# Fitting an antibody Fv to an amino-acid acetyltransferase

The target is an amino-acid acetyltransferase from Planctomycetota, possibly just one domain of the protein. The site is made largely of a helix, a pair of strands and the neighbouring loops.

Target sequence: MPAGIQIRQATPSDAATIHALMRPYVMQRLLLARTEAEVIELTRHGFVAFLMDGEREGRLVGFSAVEIYSPKLAELQCLAVHHEYQGTGVGRALVRQCVERAKNLNVMEVMAISSSEKFLQGCGFEFSLPDQKKALFCQLRPRPKE

Starting Fv: VH: EVQLVESGGGLIQPGGSLRLSCAASGFTFKNYAMSWVRQAPGKGLEWVSVIYIGGSTYYADSVKGRFTISRDNSKNTLYLQMSSLRAEDTAVYYCARNVLGALDYWGQGTMVTVSS VL: DIQMTQSPFTLSASVGDRVTITCRASQSIDNYLNWYQQKPGKAPKLLIYAASKLESGVPSRFSGSESGTDFTLTISSLQPEDFATYYCQQSFSPLLTFGQGTKVEIK

A model of the two together, with the target as the first chain:
Amino acid sequence: MPAGIQIRQATPSDAATIHALMRPYVMQRLLLARTEAEVIELTRHGFVAFLMDGEREGRLVGFSAVEIYSPKLAELQCLAVHHEYQGTGVGRALVRQCVERAKNLNVMEVMAISSSEKFLQGCGFEFSLPDQKKALFCQLRPRPKE
Amino acid sequence: EVQLVESGGGLIQPGGSLRLSCAASGFTFKNYAMSWVRQAPGKGLEWVSVIYIGGSTYYADSVKGRFTISRDNSKNTLYLQMSSLRAEDTAVYYCARNVLGALDYWGQGTMVTVSS
Amino acid sequence: DIQMTQSPFTLSASVGDRVTITCRASQSIDNYLNWYQQKPGKAPKLLIYAASKLESGVPSRFSGSESGTDFTLTISSLQPEDFATYYCQQSFSPLLTFGQGTKVEIK
């Protein structure tokens, strides 16, 4: 991760900027669309990466959240990094913070649903083994046509 | 103090090649995205290319396939390799430093003239 | 590509006038909009980033605002040194684009 980038817990005042960071990913269908109000709720369980401006906090460059469902399971959500800082380790650092939060809350597992499998495997995620539990989905609505 | 100094401009015939350099000092070069921007005589600014910190590169359609941006972080130097040059490539070429896409420092530019 | 349409192309004004320059993006760019000043024979200078944030050392008579895809640069009281060409530029896309420029001339 580049020098001069730091991570802190997100706050509701970050929501507009986080929403903007997510928008290119939503346009590429890599993240689900969310309202700003929904993003405000995500900040309760999320982290932002920011540039230092001298000794003070500068502009945000990344966000990720971790939803705690139960002591058994959390889910990594909404990883977004500004395109200038993609491929620099910012995303990995945000994921690490989210996993550490879940670990500190004694959650047994963190899951992810993502098309970025290799990146997440590099962050310590893995597919279930052949004789382990699987995630299964029941389609309730027809898949949108392209 | 942040300084960006372009070099390598000059007169070249159409179809020729030229390599521009931009020497950077006064900041940690590897931590910043860098852009080339050009300005034809009497015309507006035209963004040409960017190289992002992670190594990805992007080009304006007008130069795609003919120009290649690169950098050498050990030498604090940005490059623009130009080939298949055309008269419409005649411009002053600036290098500039990116911070979330804002170009906060610019060099003084180097002139490229493409003429028979 | 995101197109930036800037208006007017030329503006005549007197010292002390309030000057307004407009830039429209072809799609939503959030606040990823920057403004530059360029004087003849010189490199451009960043004035405003993130649509409304003043760059260090820029006089407070400059301000930026946004409404949807419309962005405005305002000079509250034009000074002699402000006669220059002004450009907007979007940075929402990895592909950056400039407006055509607005030349501010003495009346």
């Amino acid at each position: 991760m580049p020098a001069g980038i730091q991570i802190r817990q997100a706050t509701p005042s970050d929501a507009a900027t986080i929403h903007a960071l997510m928008r290119p990913y939503v346009m590429q269908r890599l993240l689900l669309a969310r309202t700003e109000a929904e993003v405000i709720e995500l900040t309760r369980h999320g982290f932002v990466a920011f540039l230092m401006d001298g000794e003070r906090e500068g502009r945000l460059v990344g966000f990720s959240a971790v939803e705690i469902y139960s002591p058994k399971l959390a889910e990594l959500q909404c990883l977004a990094v500004h395109h200038e800082y993609q491929g620099t380790g910012v995303g990995r650092a945000l994921v690490r913070q989210c996993v550490e939060r879940a670990k500190n809350l004694n959650v047994m597992e963190v899951m992810a649903i993502s098309s970025s499998e290799k990146f997440l495997q590099g962050c310590g995620f893995e597919f279930s083994l052949p004789d382990q539990k699987k995630a299964l989905f029941c389609q309730l609505r027809p898949r949108p046509k392209e | 103090e942040v300084q960006l100094v372009e070099s390598g401009g000059g007169l070249i015939q159409p179809g020729g090649s030229l390599r521009l350099s931009c020497a950077a000092s006064g900041f940690t070069f590897k931590n910043y995205a860098m852009s080339w921007v050009r300005q034809a005589p009497g015309k507006g600014l035209e963004w040409v290319s960017v190289i992002y910190i992670g190594g990805s590169t992007y080009y304006a359609d007008s130069v795609k396939g003919r120009f290649t941006i690169s950098r050498d972080n050990s030498k604090n130097t940005l490059y623009l390799q130009m080939s298949s040059l055309r008269a419409e490539d005649t411009a002053v070429y600036y290098c500039a430093r990116n911070v979330l896409g804002a170009l906060d420092y610019w060099g003084q530019g180097t002139m490229v003239t493409v003429s028979s | 590509d995101i197109q930036m349409t800037q208006s007017p192309f030329t503006l005549s004004a007197s010292v002390g006038d309030r000057v307004t320059i407009t830039c429209r993006a072809s799609q939503s760019i959030d606040n990823y909009l920057n403004w530059y000043q360029q004087k003849p024979g010189k490199a451009p200078k960043l004035l405003i980033y993130a649509a409304s944030k003043l760059e260090s050392g820029v006089p407070s008579r400059f301000s930026g605002s946004e409404s949807g895809t419309d962005f405005t640069l305002t000079i509250s009281s034009l000074q002699p040194e402000d006669f220059a060409t002004y450009y907007c530029q979007q940075s929402f896309s990895p592909l950056l684009t400039f407006g055509q420029g607005t030349k501010v001339e003495i009346k």

Numbering runs sequentially along each chain, without an antibody scheme. All structures and binding outcomes here are computed, and none has been tested experimentally. Each mutant is built on the working design, the best so far, and compared with it.

## 1. Heavy N31Y + G54A + N98R

The binder with heavy N31Y + G54A + N98R is predicted to bind more avidly than the starting design. All three original residues only graze the target. Now Tyr31 in CDR-H1 lies against target Pro2 and Ala3, Ala54 in CDR-H2 meets Gly87, and Arg98 in CDR-H3 forms a salt bridge with Glu84. Heavy Ala33 loses target Glu84, and heavy Leu100 loses Leu51. The added surface and charge pairing plausibly outweigh that, though the credit cannot be divided. This becomes the working design.

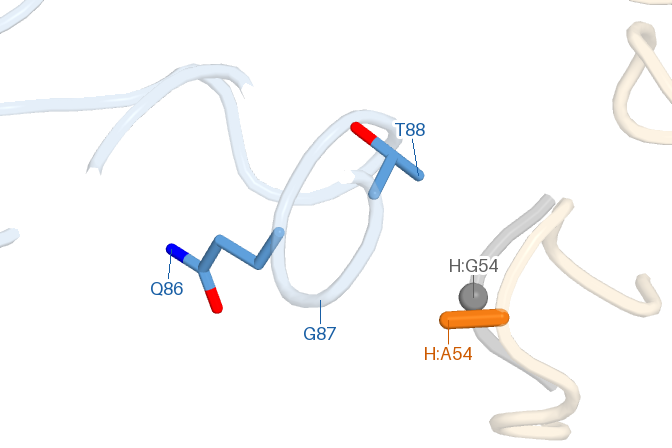
Heavy G54A beside target Gln86, Gly87 and Thr88, with the old side chain gray, the new one orange and the target blue. Only one of the repeated predictions is pictured each time, with dashes for its possible hydrogen bonds; the description keeps to bonds found in a majority of the models.

## 2. Heavy L100F

For heavy L100F, the predicted outcome is a large loss of affinity. Leu100 in CDR-H3 nestles among target Arg59, Val61, His82 and Tyr85, while its backbone hydrogen-bonds to Glu84. The mutant cannot be placed reliably on the target. A rigid, bulkier ring probably does not fit the space leucine fills.

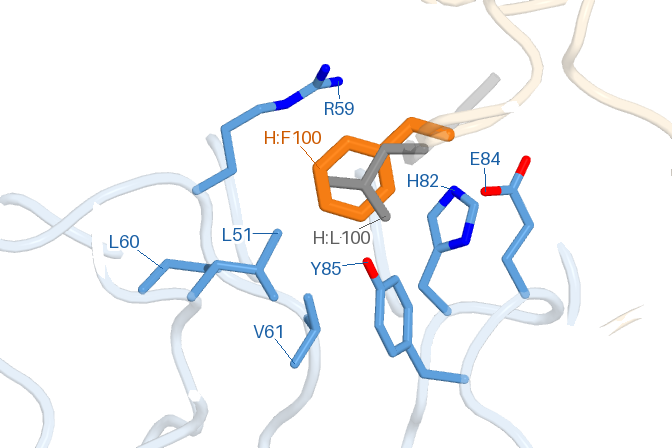
Heavy L100F with target Arg59, Val61, His82, Glu84 and Tyr85.

## 3. Heavy Y52K

Consider heavy Y52K: modelled affinity is sharply lowered. Tyr52 in CDR-H2 hydrogen-bonds to target His83 and rests against both it and Glu84. With lysine, no dependable binding arrangement emerges. Despite the nearby acid, a flexible cation seems a poor substitute for the ring.

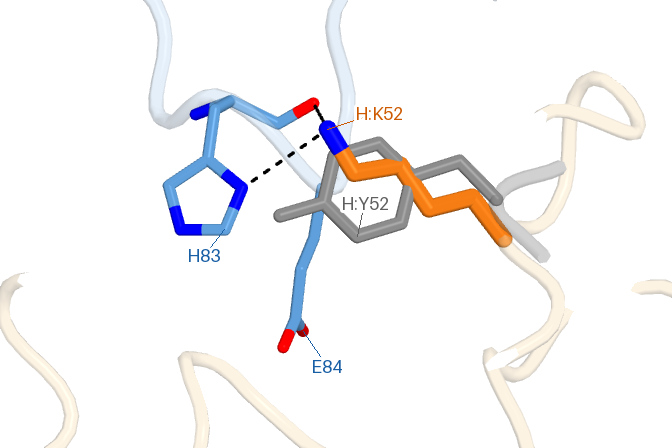
Heavy Y52K with target His83 and Glu84.

## 4. Light Y32E

Incorporating light Y32E is expected to reduce affinity. Tyr32 in CDR-L1 leans on target His82, whereas glutamate makes no lasting contact. The tyrosine's reach and broad face are probably what is missed.

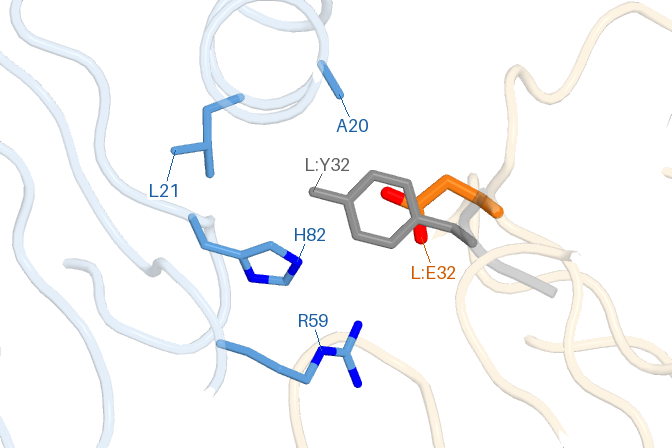
Light Y32E near target Ala20, Leu21, Arg59 and His82.

## 5. Heavy Y52R

The binder with heavy Y52R is predicted to bind far less avidly than the working design. Arginine still touches target His83 and hydrogen-bonds to both its side chain and backbone, but gives up tyrosine's packing against Glu84. Together with the lysine mutant, this suggests that the position wants a neutral ring, and that hydrogen bonds alone do not compensate.

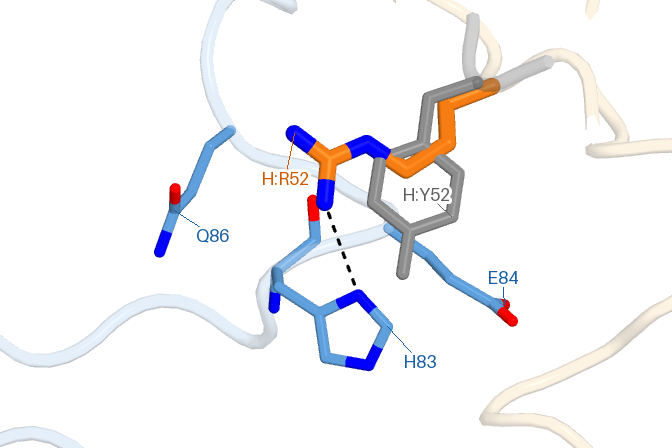
Heavy Y52R with target His83, Glu84 and Gln86.

## 6. Light P94L

With light P94L, the prediction is a loss of affinity. Pro94 in CDR-L3 sits against target His83, which leucine, although larger, merely brushes. Proline may hold the loop in the shape this contact needs.

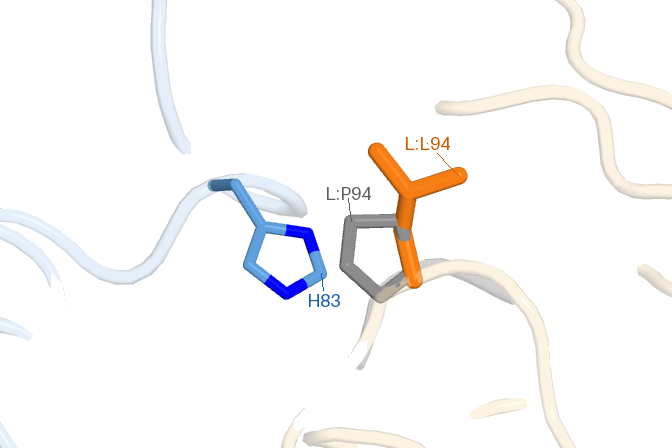
Light P94L beside target His83.

## 7. Heavy A54V + light D30K + light F92A

Take heavy A54V + light D30K + light F92A: computed affinity falls steeply. Heavy Val54 keeps target Gly87 and adds Thr88. In CDR-L1, Lys30 replaces the aspartate's salt bridge to target Arg23 with a close approach of like charges. In CDR-L3, Ala92 abandons the phenylalanine's contacts with Arg23, Pro24 and Met27 on the target helix. Repulsion and lost packing are both plausible causes, but this mutant cannot separate them.

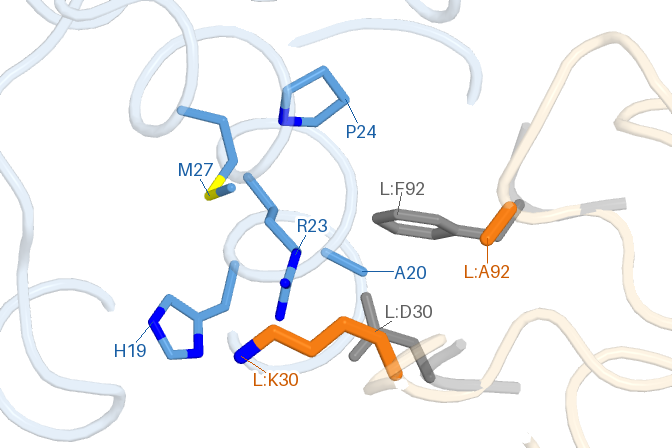
Light D30K and F92A with target Ala20, Arg23, Pro24 and Met27.

## 8. Heavy A102D

Introducing heavy A102D is predicted to boost affinity. Ala102 in CDR-H3 hardly reaches target Arg59, but aspartate forms a salt bridge with it. The likely benefit is a charged partner for an arginine that heavy Leu100 and light Tyr49 already flank. Asp102 joins the working design.

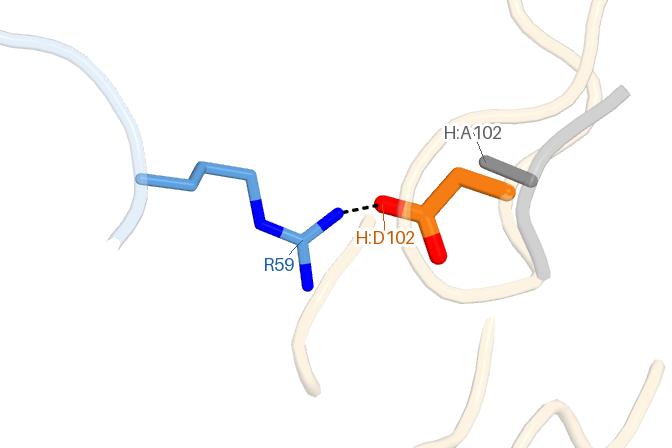
Heavy A102D beside target Arg59.

## 9. Heavy V99L

The binder with heavy V99L should, by prediction, bind about as avidly as the working design. Leucine turns this CDR-H3 position's glancing contacts with target Arg59 and Tyr85 into packing, and CDR-H1 gains contacts with Leu51, Glu84 and Tyr85. However, light Ser28 loses its backbone hydrogen bond to target Arg23, and light Asp30 its salt bridge. Gains and losses may cancel, and Val99 stays.

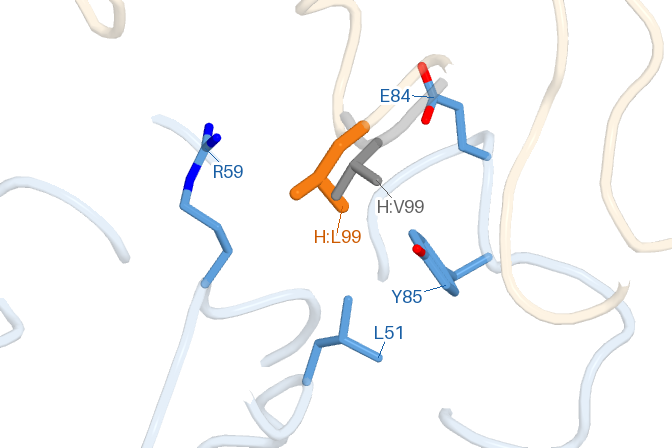
Heavy V99L with target Leu51, Arg59, Glu84 and Tyr85.

## 10. Light D30S

For light D30S, the predicted outcome is a gain of affinity. Serine rests against target Arg23 without the aspartate's salt bridge, and light Tyr32 gains a hydrogen bond to the backbone of target Ala20. Light Ser28 loses its hydrogen bond to Arg23, and heavy Tyr31 its contact with Pro2. A small neutral residue may let CDR-L1 settle better against the helix, while an exposed salt bridge often yields little once desolvation is paid for. Ser30 is carried forward.

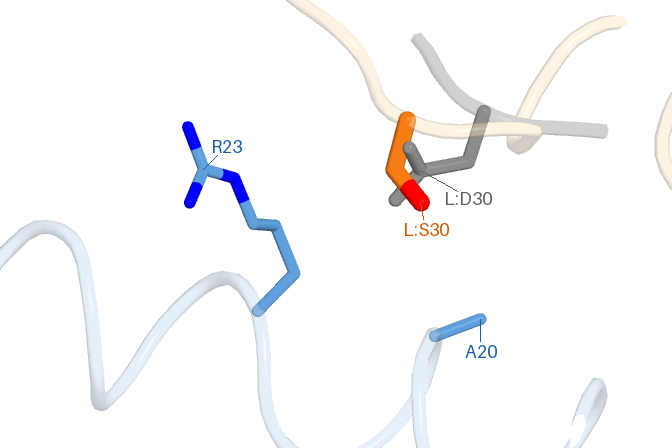
Light D30S with target Ala20 and Arg23.

## 11. Heavy Y31N + R98Q + V99L

Consider heavy Y31N + R98Q + V99L: predicted affinity is neither appreciably raised nor lowered. In the working design, Tyr31 now covers target Ala3, Gly4 and Asp53, with a backbone hydrogen bond to Tyr85; asparagine only skims this region. Gln98 trades the salt bridge to target Glu84 for a hydrogen bond, and Leu99 loosens valine's current contact with Arg59. These thinner contacts do not explain the level result, but Tyr31 and Arg98 appear replaceable in this combination. The working design is unchanged.

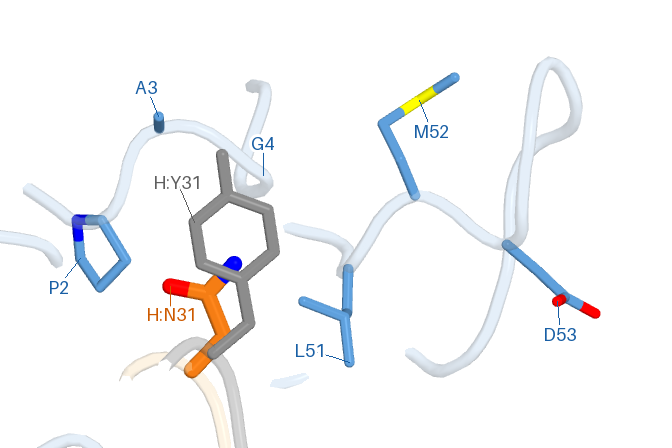
Heavy Y31N near target Pro2, Ala3, Gly4 and Asp53.

## 12. Heavy Y31W + V99A + D102N

Incorporating heavy Y31W + V99A + D102N is expected to reduce affinity greatly. Trp31 covers target Pro2, Ala3 and Gly4 but loses Asp53 and the bond to Tyr85. Ala99 swaps packing against target Arg59 for a backbone hydrogen bond, and Asn102 reduces the salt bridge to a neutral hydrogen bond and packing. Losing that charge would fit the A102D result, although any of the three replacements could contribute.

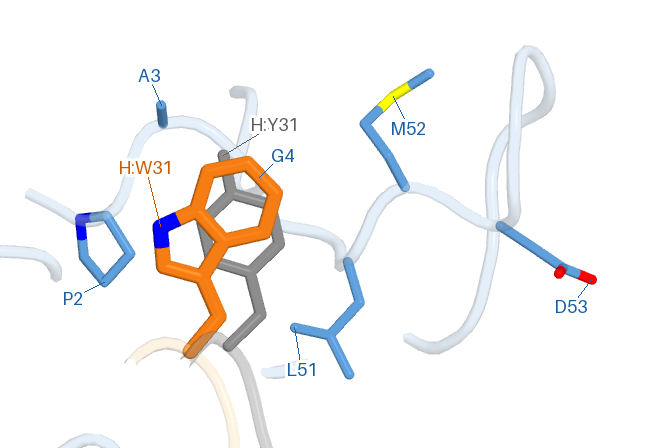
Heavy Y31W near target Pro2, Ala3, Gly4 and Asp53.

## 13. Heavy Y31N + light S28T + light Y32L

The binder with heavy Y31N + light S28T + light Y32L is modelled as binding less avidly than the working design. Heavy Asn31 again makes only faint contact, and light Thr28, like serine, just brushes target Arg23. Light Leu32 loses tyrosine's packing and hydrogen bond at target Ala20. Light Ser30 and Phe92 also slip from Arg23 and Pro24, respectively, while heavy Asp102 and light Glu55 gain salt bridges to target Arg56. Given the Y32E result, I suspect the missing light-chain tyrosine, but it is not isolated here.

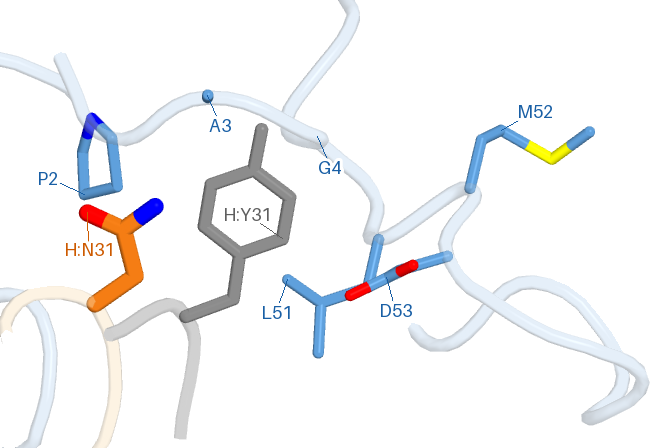
Heavy Y31N near target Pro2, Ala3, Gly4 and Asp53.

## 14. Light S30E

With light S30E, the prediction is a loss of affinity. Serine simply lies against target Arg23; glutamate forms a salt bridge with it, hydrogen-bonds to His19 and meets Ala20. Heavy Tyr31 also regains target Pro2. The richer contacts do not account for the loss. Both acids fare worse than serine, so the cost of confining and desolvating a charge here may exceed the return.

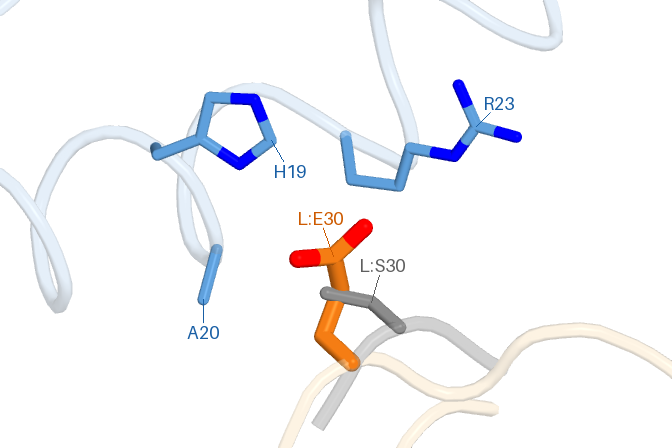
Light S30E with target His19, Ala20 and Arg23.

## 15. Heavy G101P

Take heavy G101P: computed affinity is greatly lowered. The backbone of Gly101 in CDR-H3 hydrogen-bonds to target Glu84, and the mutant yields no trustworthy complex. Proline lacks an amide hydrogen and restricts the backbone, so it probably removes that bond and distorts the loop.

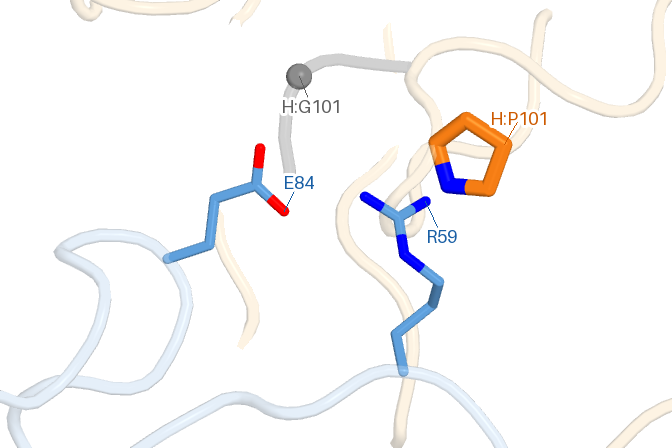
Heavy G101P laid onto the working design's pose, with target Arg59 and Glu84.

## What this target wants

The best design comes from mutant 10 and carries heavy N31Y + G54A + N98R + A102D with light D30S. Its interface is confidently modelled, and it is predicted to bind far better than the start.

Final Fv: VH: EVQLVESGGGLIQPGGSLRLSCAASGFTFKYYAMSWVRQAPGKGLEWVSVIYIAGSTYYADSVKGRFTISRDNSKNTLYLQMSSLRAEDTAVYYCARRVLGDLDYWGQGTMVTVSS VL: DIQMTQSPFTLSASVGDRVTITCRASQSISNYLNWYQQKPGKAPKLLIYAASKLESGVPSRFSGSESGTDFTLTISSLQPEDFATYYCQQSFSPLLTFGQGTKVEIK

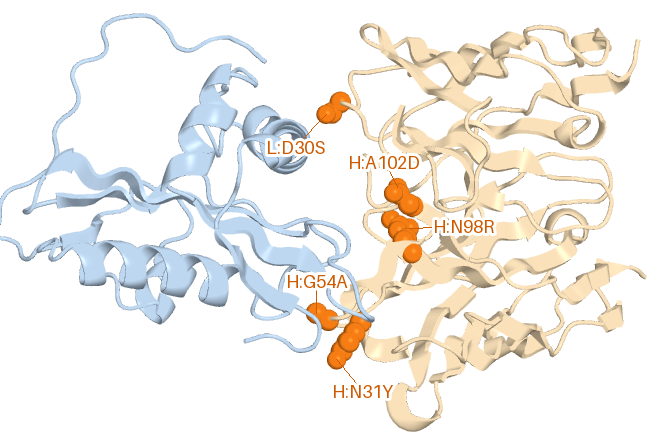
The final complex, with the target pale blue, the binder pale orange and the side chains that differ from the start as orange spheres.

The predictions favor a close fit around target His82 to Tyr85: tyrosine at heavy 52, leucine at heavy 100, glycine at heavy 101 and proline at light 94. Target Arg59 is best served by an acid at heavy 102. Along the target helix, they favor tyrosine at light 32 and a small neutral serine at light 30; light Phe92 also looks worth keeping, though it is never changed alone. Heavy Tyr31, Ala54 and Arg98 help as a group, and heavy 99 accepts valine or leucine.

The predictions argue against cations at heavy 52, a bulky ring at heavy 100, proline at heavy 101 and charged residues at light 30 or 32. A salt bridge has to be judged in its setting: the one to target Arg59 is favored, while those to Arg23 are not.